# Side-chain substitutions in a minibinder for a Gordonia soli minor tail protein

The target, a minor tail protein from Gordonia soli or one domain of it: MRLMQIVSAPPPVQAIAFDQAAGATATNADASVTMTTPACTLIIAVSNNIIGSASVTVDGVAPTLLGTSGNMRLYTATVAAGSHTITTTGGGSWRTLIVTAYTGVTTVSGLVTANASSTTPSVTPTGSGVLAVGAFLGPNVSAAGTTSNGDIRAKQASANTSYNLAMADRASTPVSLTQASAAWNGAGVWLS

The starting binder, 64 residues long: MSDLIDALSRLQDEIAAANPDEFSFVARRARADPSPASPLREVEATVGGRVRRYRLEDGRLREI

A model of the two together, with the target as the first chain:
């Protein structure tokens, strides 16, 4: 039996990792942002004062709607490496979005929504996964003093504070914020 | 420490005081240090159709 001097590394294992974040807000106009990403999964939160009439595109194509929590909707899309434009159109005057990009994701699951008036916006996606992602709508979710039990990935203010957004992730549930007390809506998913 | 998120929140507040109808940003790692563990260091913001670029230095976003 011959022992080889050359040791080949095993193939890289793709762990789920946060890549980058983007946000956009507009009044009486489309809110839009262009990101250059690796191949990845996007989690997109959109707020709008007439959310039922709002539309979202990723490179001109509608992403998958995951769910609706009050005046916020959460979407996902899988994109190739390259430049991607995310746009929300329609609905009312106050249009706001956050996009978070994650590599290594196979499945998005366990959608949950929640809402209250409290200091602790919180979501617990159902089932299990690797990384839980929470999106939050409310006047205080994006304030400078608002923190999370996980990692806040983006905050995006709106000209109308009722449509402010934040996104956070955590390797466990719940995904929560700590804020000055106010009304909020939340939506959360697992990434696997 | 999430220094970029705090700095970006302050930048958004300053931009909002100037009352632009449109604002967007992308926050990413420094190109020289792309490891998934690396913190976000760079922001490209579009304010009223004009692109501005920032780097996090000493807890603040500085335009570059």
């Amino acid at each position: 039996m011959r022992l080889m001097q050359i040791v080949s590394a095993p193939p890289p294992v793709q762990a789920i990792a946060f890549d980058q974040a983007a946000g956009a807000t507009a009044t009486n106009a489309d809110a839009s942002v262009t990101m250059t990403t690796p191949a990845c999964t996007l989690i997109i939160a959109v707020s709008n004062n007439i959310i039922g009439s709002a539309s979202v595109t990723v490179d001109g194509v509608a992403p998958t709607l995951l769910g609706t929590s009050g005046n916020m909707r959460l979407y996902t899309a899988t994109v190739a490496a390259g430049s991607h434009t995310i746009t929300t159109t329609g609905g009312g005057s106050w249009r706001t979005l956050i996009v978070t990009a994650y590599t290594g994701v196979t499945t998005v699951s366990g959608l949950v929504t929640a809402n209250a008036s409290s200091t602790t916006p919180s979501v617990t996606p159902t089932g299990s996964g690797v990384l839980a992602v929470g999106a939050f709508l409310g006047p205080n979710v994006s304030a400078a003093g608002t923190t999370s039990n996980g990692d806040i990935r983006a905050k995006q203010a709106s000209a109308n504070t009722s449509y402010n957004l934040a996104m956070a992730d955590r390797a466990s549930t719940p995904v929560s914020l700590t804020q000055a007390s106010a009304a909020w809506n939340g939506a959360g998913v697992w990434l696997s | 420490m999430s220094d970029l998120i705090d700095a970006l929140s302050r930048l958004q507040d300053e931009i909002a005081a100037a009352n632009p109808d449109e604002f967007s940003f992308v926050a990413r790692r420094a190109r020289a240090d792309p490891s998934p563990a690396s913190p976000l260091r760079e922001v490209e913001a579009t304010v009223g159709g004009r692109v501005r670029r920032y780097r996090l230095e000493d807890g603040r976003l500085r335009e570059i």

The site consists mainly of target strand residues 17–27, 32–35 and 152–156. The binder's first strand pairs with the target through backbone hydrogen bonds to target Ala21, Gly23, Thr25 and Thr27, while its first helix lies against the region from target Ile152 to Ala157.

All structures and outcomes here are computed predictions, with nothing measured in the lab. Each mutant is compared with its parent, the best design up to that point.

## Pro36Val

What happens when a binder loop proline becomes valine? The modelled interface deteriorates sharply. Pro36 only grazes target Ala17, and valine makes no lasting contact. Farther away, binder Ser24 and Val26 lose their packing on target Val33 and Met35. Proline restricts the backbone, so its contribution may be to shape the loop.

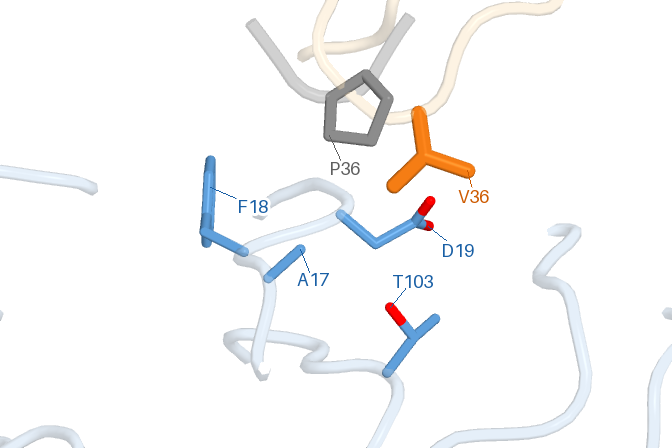
Pro36Val near target Ala17, Phe18 and Asp19, with the old side chain gray, the new one orange and target residues blue. Each close-up shows one of several predicted models, with close polar atoms joined by dashes; the discussion ignores those that don't recur across predictions.

## Ser24Val

Valine generally suits strands, but how does it fare at binder position 24? The mutant ranks far lower. Like serine, valine touches target Ala24 and Val33, but its neighbours rearrange: binder Phe25 replaces Phe23 against target Gln156, and binder Val26 moves from target Met35 to Ala22. The extra bulk may shift the strand.

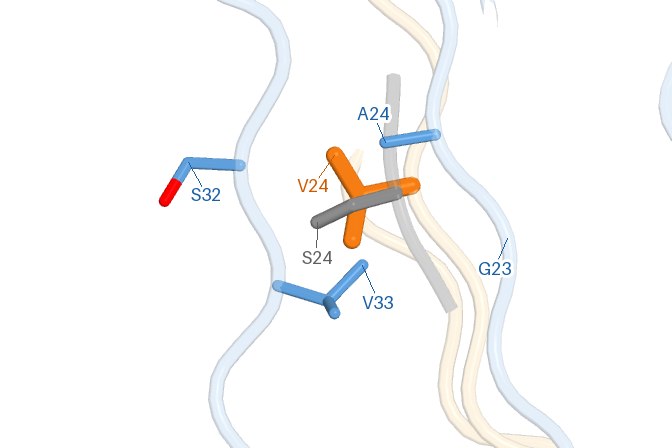
Ser24Val with target Gly23, Ala24, Ser32 and Val33.

## Phe23Leu

Can leucine stand in for this phenylalanine of the binder strand? The change is predicted to be strongly deleterious. The backbone hydrogen bond to target Thr25 survives, but leucine packs on Thr25 where the ring reached target Gln156. Binder Gln12 also loses its hydrogen bond to Gln156, suggesting that the ring helps organize this corner.

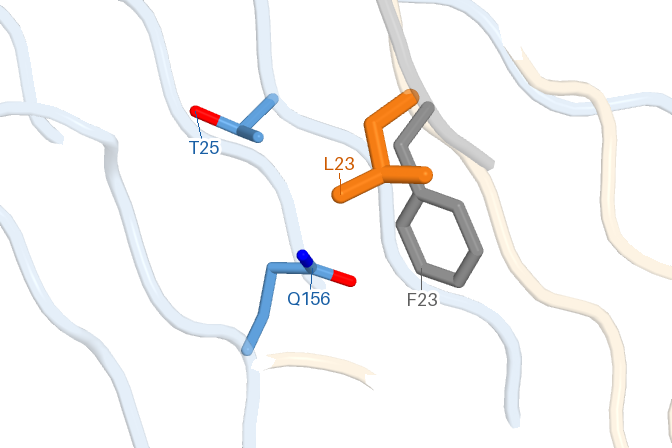
Phe23Leu with target Thr25 and Gln156.

## Val26Leu

What does one more carbon do at binder position 26? The modelled interaction gets much weaker. Valine packs against target Met35, whereas the leucine mutant cannot be placed reliably on the target. Valine's compact, beta-branched shape may matter more than hydrophobicity alone.

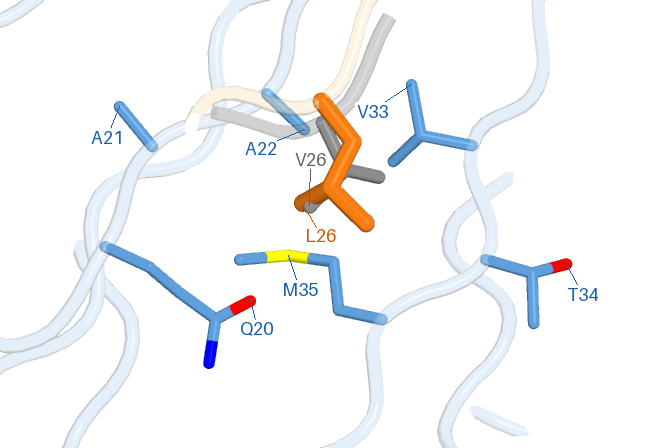
Val26Leu with target Ala21, Ala22, Val33 and Met35.

## Phe25Leu

And leucine at position 25, midway along the binder strand? This mutant ranks far below the parent. Phe25 lies over target Ala22 and Gly23 and forms a backbone hydrogen bond with Gly23. With leucine, the binder's placement becomes uncertain. Glycine has no side chain, so it plausibly leaves a flat surface that a ring covers well.

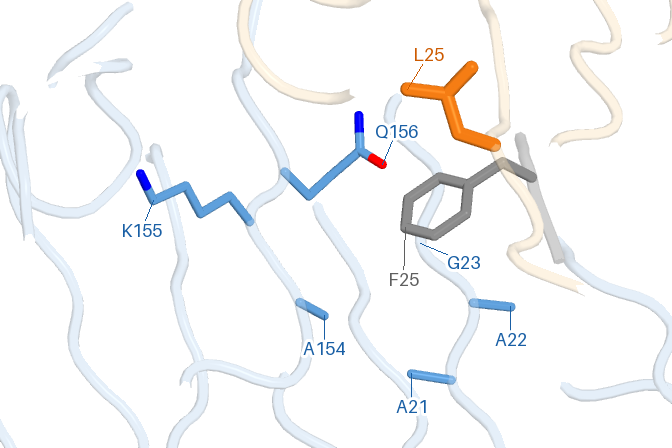
Phe25Leu with target Ala22, Gly23 and Gln156.

## Leu40Tyr

How does tyrosine compare with leucine in the binder loop? The modelled interface deteriorates greatly. Leucine packs on target Phe18; tyrosine instead touches target Asp19 and Gln20 and hydrogen-bonds to the Asp19 backbone. Binder Met1 picks up Phe18, but the Gln12 hydrogen bond to target Gln156 disappears, as does packing on target Val33 and Met35. The new bond apparently cannot offset the wider disturbance.

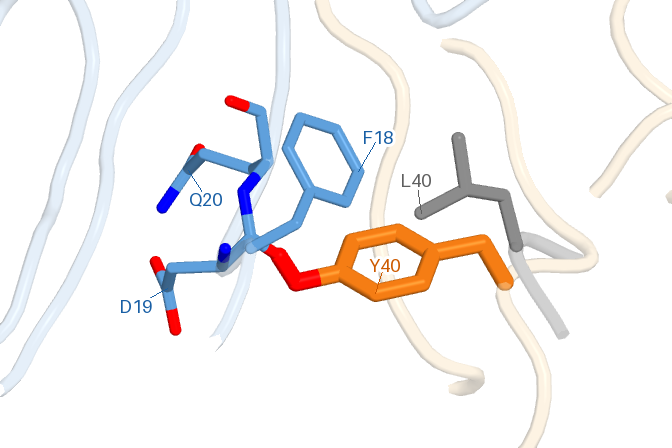
Leu40Tyr with target Phe18, Asp19 and Gln20.

## Arg28Lys

Are two positive side chains interchangeable at the end of the binder strand? The swap is predicted to be deleterious, though less so than the preceding ones. Arginine only brushes target Gln20, lysine holds no consistent contact, and binder Val26 gains packing on target Ala22. These small differences do not clearly explain the result.

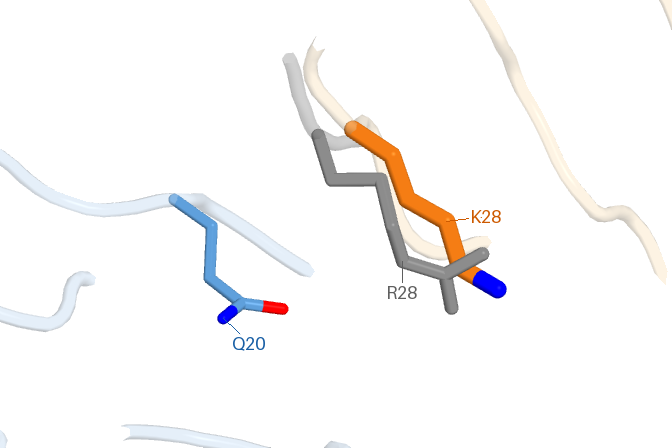
Arg28Lys with target Gln20.

## Phe25Arg

What if binder position 25 carries a long, charged side chain? The modelled interaction weakens drastically. The parent's ring rests on target Ala22 and Gly23, but the arginine mutant finds no dependable position. That small patch offers no negative charge, which probably makes it a poor home for arginine.

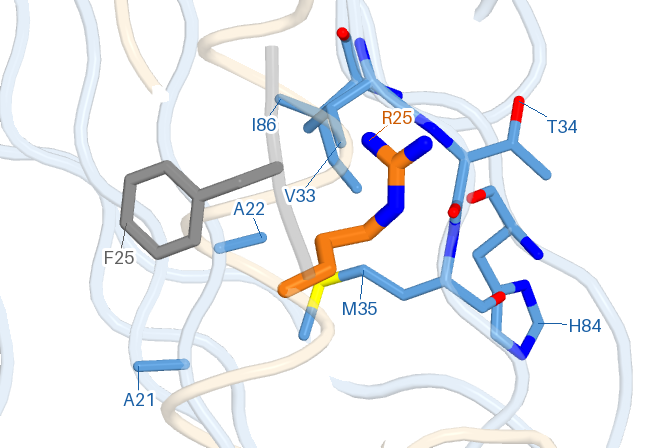
Phe25Arg laid onto the parent's pose, with target Ala21, Ala22, Val33 and Met35.

## Phe25Val

How does a strand-favoring valine do at the same position? It ranks much lower, and the binding arrangement is again unresolved. Valine is hydrophobic, but presumably too short to cover target Ala22 and Gly23 as the ring does.

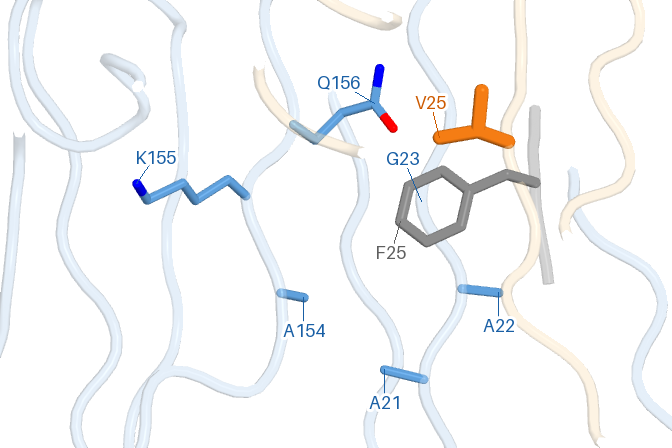
Phe25Val with target Ala22, Gly23 and Gln156.

## Glu22Ala

What follows from trimming the glutamate at the start of the binder strand? The modelled interface improves, and this mutant becomes the parent. Glutamate touches target Ala26 and Ala29, while alanine keeps only Ala26. Fewer contacts can therefore rank higher. One possible reason is that a flexible, charged side chain gains little beside these nonpolar residues, with target Asp30 also nearby.

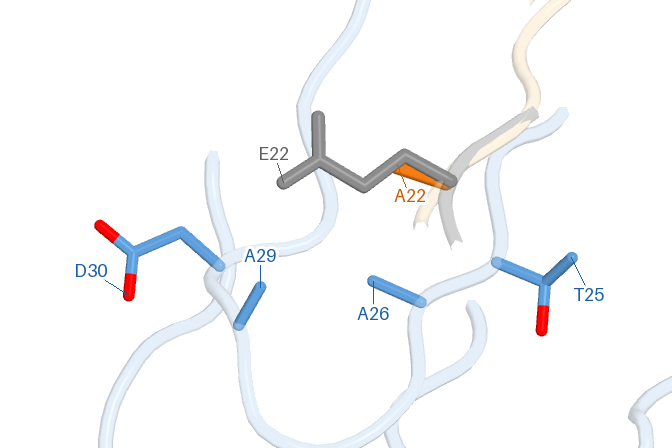
Glu22Ala with target Ala26, Ala29 and Asp30.

## Phe25Ser

On the new parent, what does a small polar residue do at binder position 25? The substitution is predicted to be highly deleterious, and no trustworthy complex emerges. Serine has almost none of the ring's surface to lay over target Ala22 and Gly23. Its backbone could still hydrogen-bond in principle, so strand pairing alone seems insufficient.

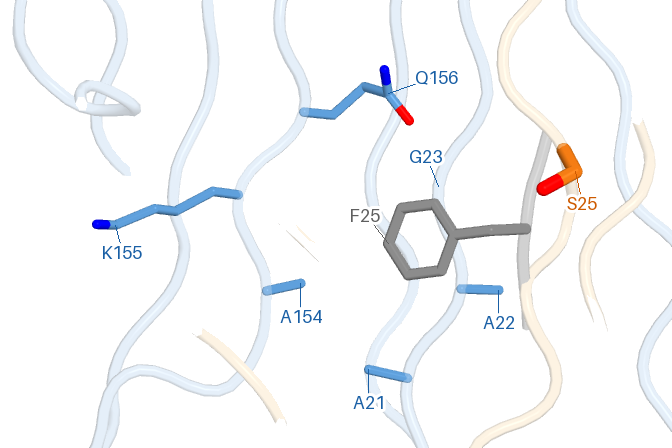
Phe25Ser laid onto the parent's pose, with target Ala22, Gly23 and Gln156.

## Ala22Val

What about valine in place of the binder's new alanine? The change is predicted to be neutral, so alanine stays. Both pack on target Ala26, and the added methyl groups find no new partner. Binder Val26 loses its contact with target Met35, which cautions against blaming that loss alone for other mutants' outcomes.

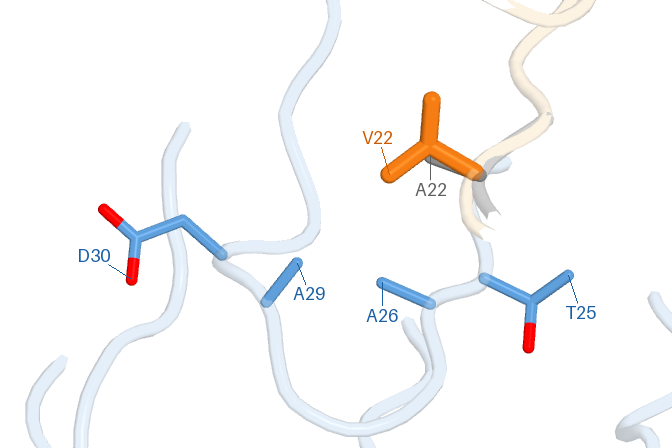
Ala22Val with target Thr25, Ala26, Ala29 and Asp30.

## Ala18Ser

Does adding a hydroxyl near the end of the binder's first helix make a difference? The modelled interaction gets stronger, and the serine is carried forward alongside Glu22Ala. Neither alanine nor serine keeps a regular contact with the target here, so the contacts leave the gain unexplained. An effect on the turn leading into the strand is conceivable.

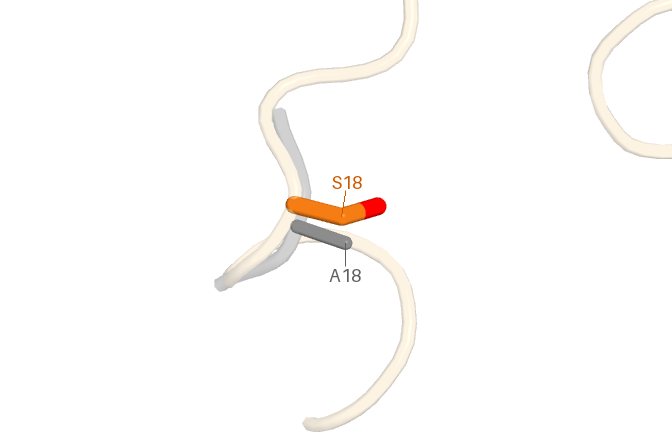
Ala18Ser, with no target residue close enough to be drawn.

## Ser24Trp

How does tryptophan fare at binder position 24? This mutant falls far below its parent in rank. Tryptophan touches the same target residues as serine, Ala24 and Val33, while binder Val26 loses target Met35. Together with the valine result, this suggests limited room between the chains, or a role for the serine hydroxyl that the contacts do not reveal.

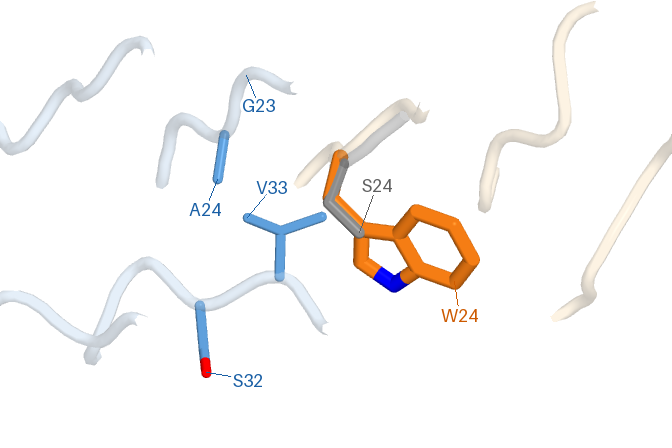
Ser24Trp with target Gly23, Ala24, Ser32 and Val33.

## Ala22Tyr

What does an aromatic side chain bring to binder position 22? The modelled interface deteriorates severely, and alanine is retained. Tyrosine keeps the packing on target Ala26 and adds a hydrogen bond to the backbone of target Ser32. However, binder Phe23 loses its packing on target Thr25, binder Ser24 leaves target Val33, and binder Gln12 loses its hydrogen bond to target Gln156. Accommodating the ring probably displaces the strand.

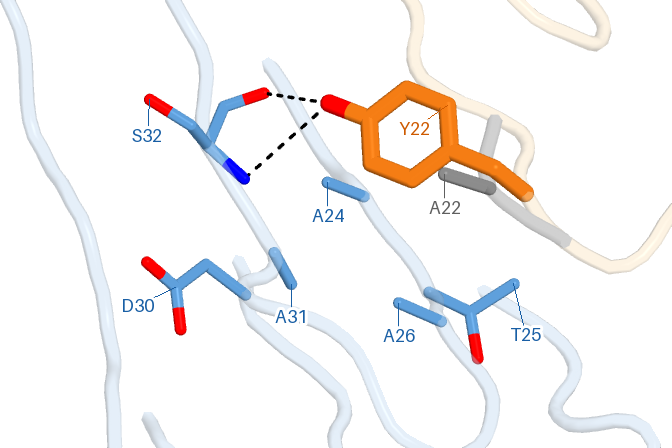
Ala22Tyr with target Thr25, Ala26 and Ser32.

## What this target wants from a binder

The best design carries Ala18Ser and Glu22Ala: MSDLIDALSRLQDEIAASNPDAFSFVARRARADPSPASPLREVEATVGGRVRRYRLEDGRLREI

It ranks far higher than the starting binder, and its interface is predicted with confidence.

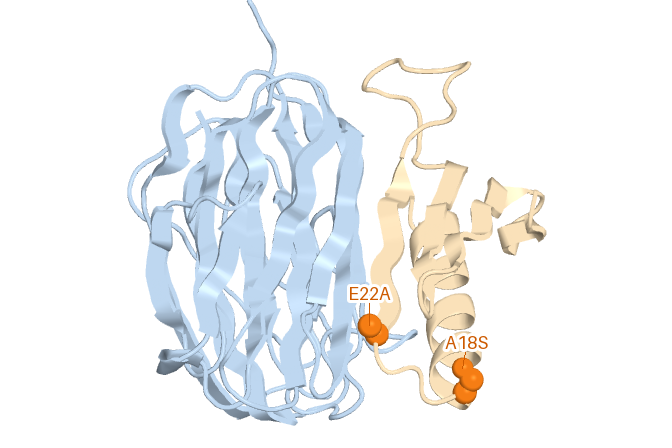
The final complex, with the target pale blue, the binder pale orange and the side chains that differ from the start shown as orange spheres.

The predictions favor a binder strand whose residues 21, 23, 25 and 27 pair through the backbone with target Thr27, Thr25, Gly23 and Ala21. On one face, they favor phenylalanines: binder Phe23 against target Thr25 and Gln156, and binder Phe25 over target Ala22 and Gly23. All four replacements of Phe25 fare badly, although no other aromatic residue is tested. On the opposite face, they favor compact side chains: alanine or valine at binder position 22, serine at 24 and valine at 26, meeting target Ala26, Val33 and Met35 respectively.

Around the strand, binder Ile5 packs on target residues Ile152, Arg153 and Lys155, binder Gln12 hydrogen-bonds to Gln156 and the adjacent backbone, and binder Arg29 forms a salt bridge with target Asp19. These three are never varied, so their importance is inferred from contacts alone. The predictions also prefer binder Leu40 against target Phe18, along with Ser18, Arg28 and Pro36, which touch the target little or not at all.

They disfavor removing either ring, crowding the strand's compact face, and introducing tyrosine at binder position 22 or 40, where a new hydrogen bond comes with the loss of established contacts.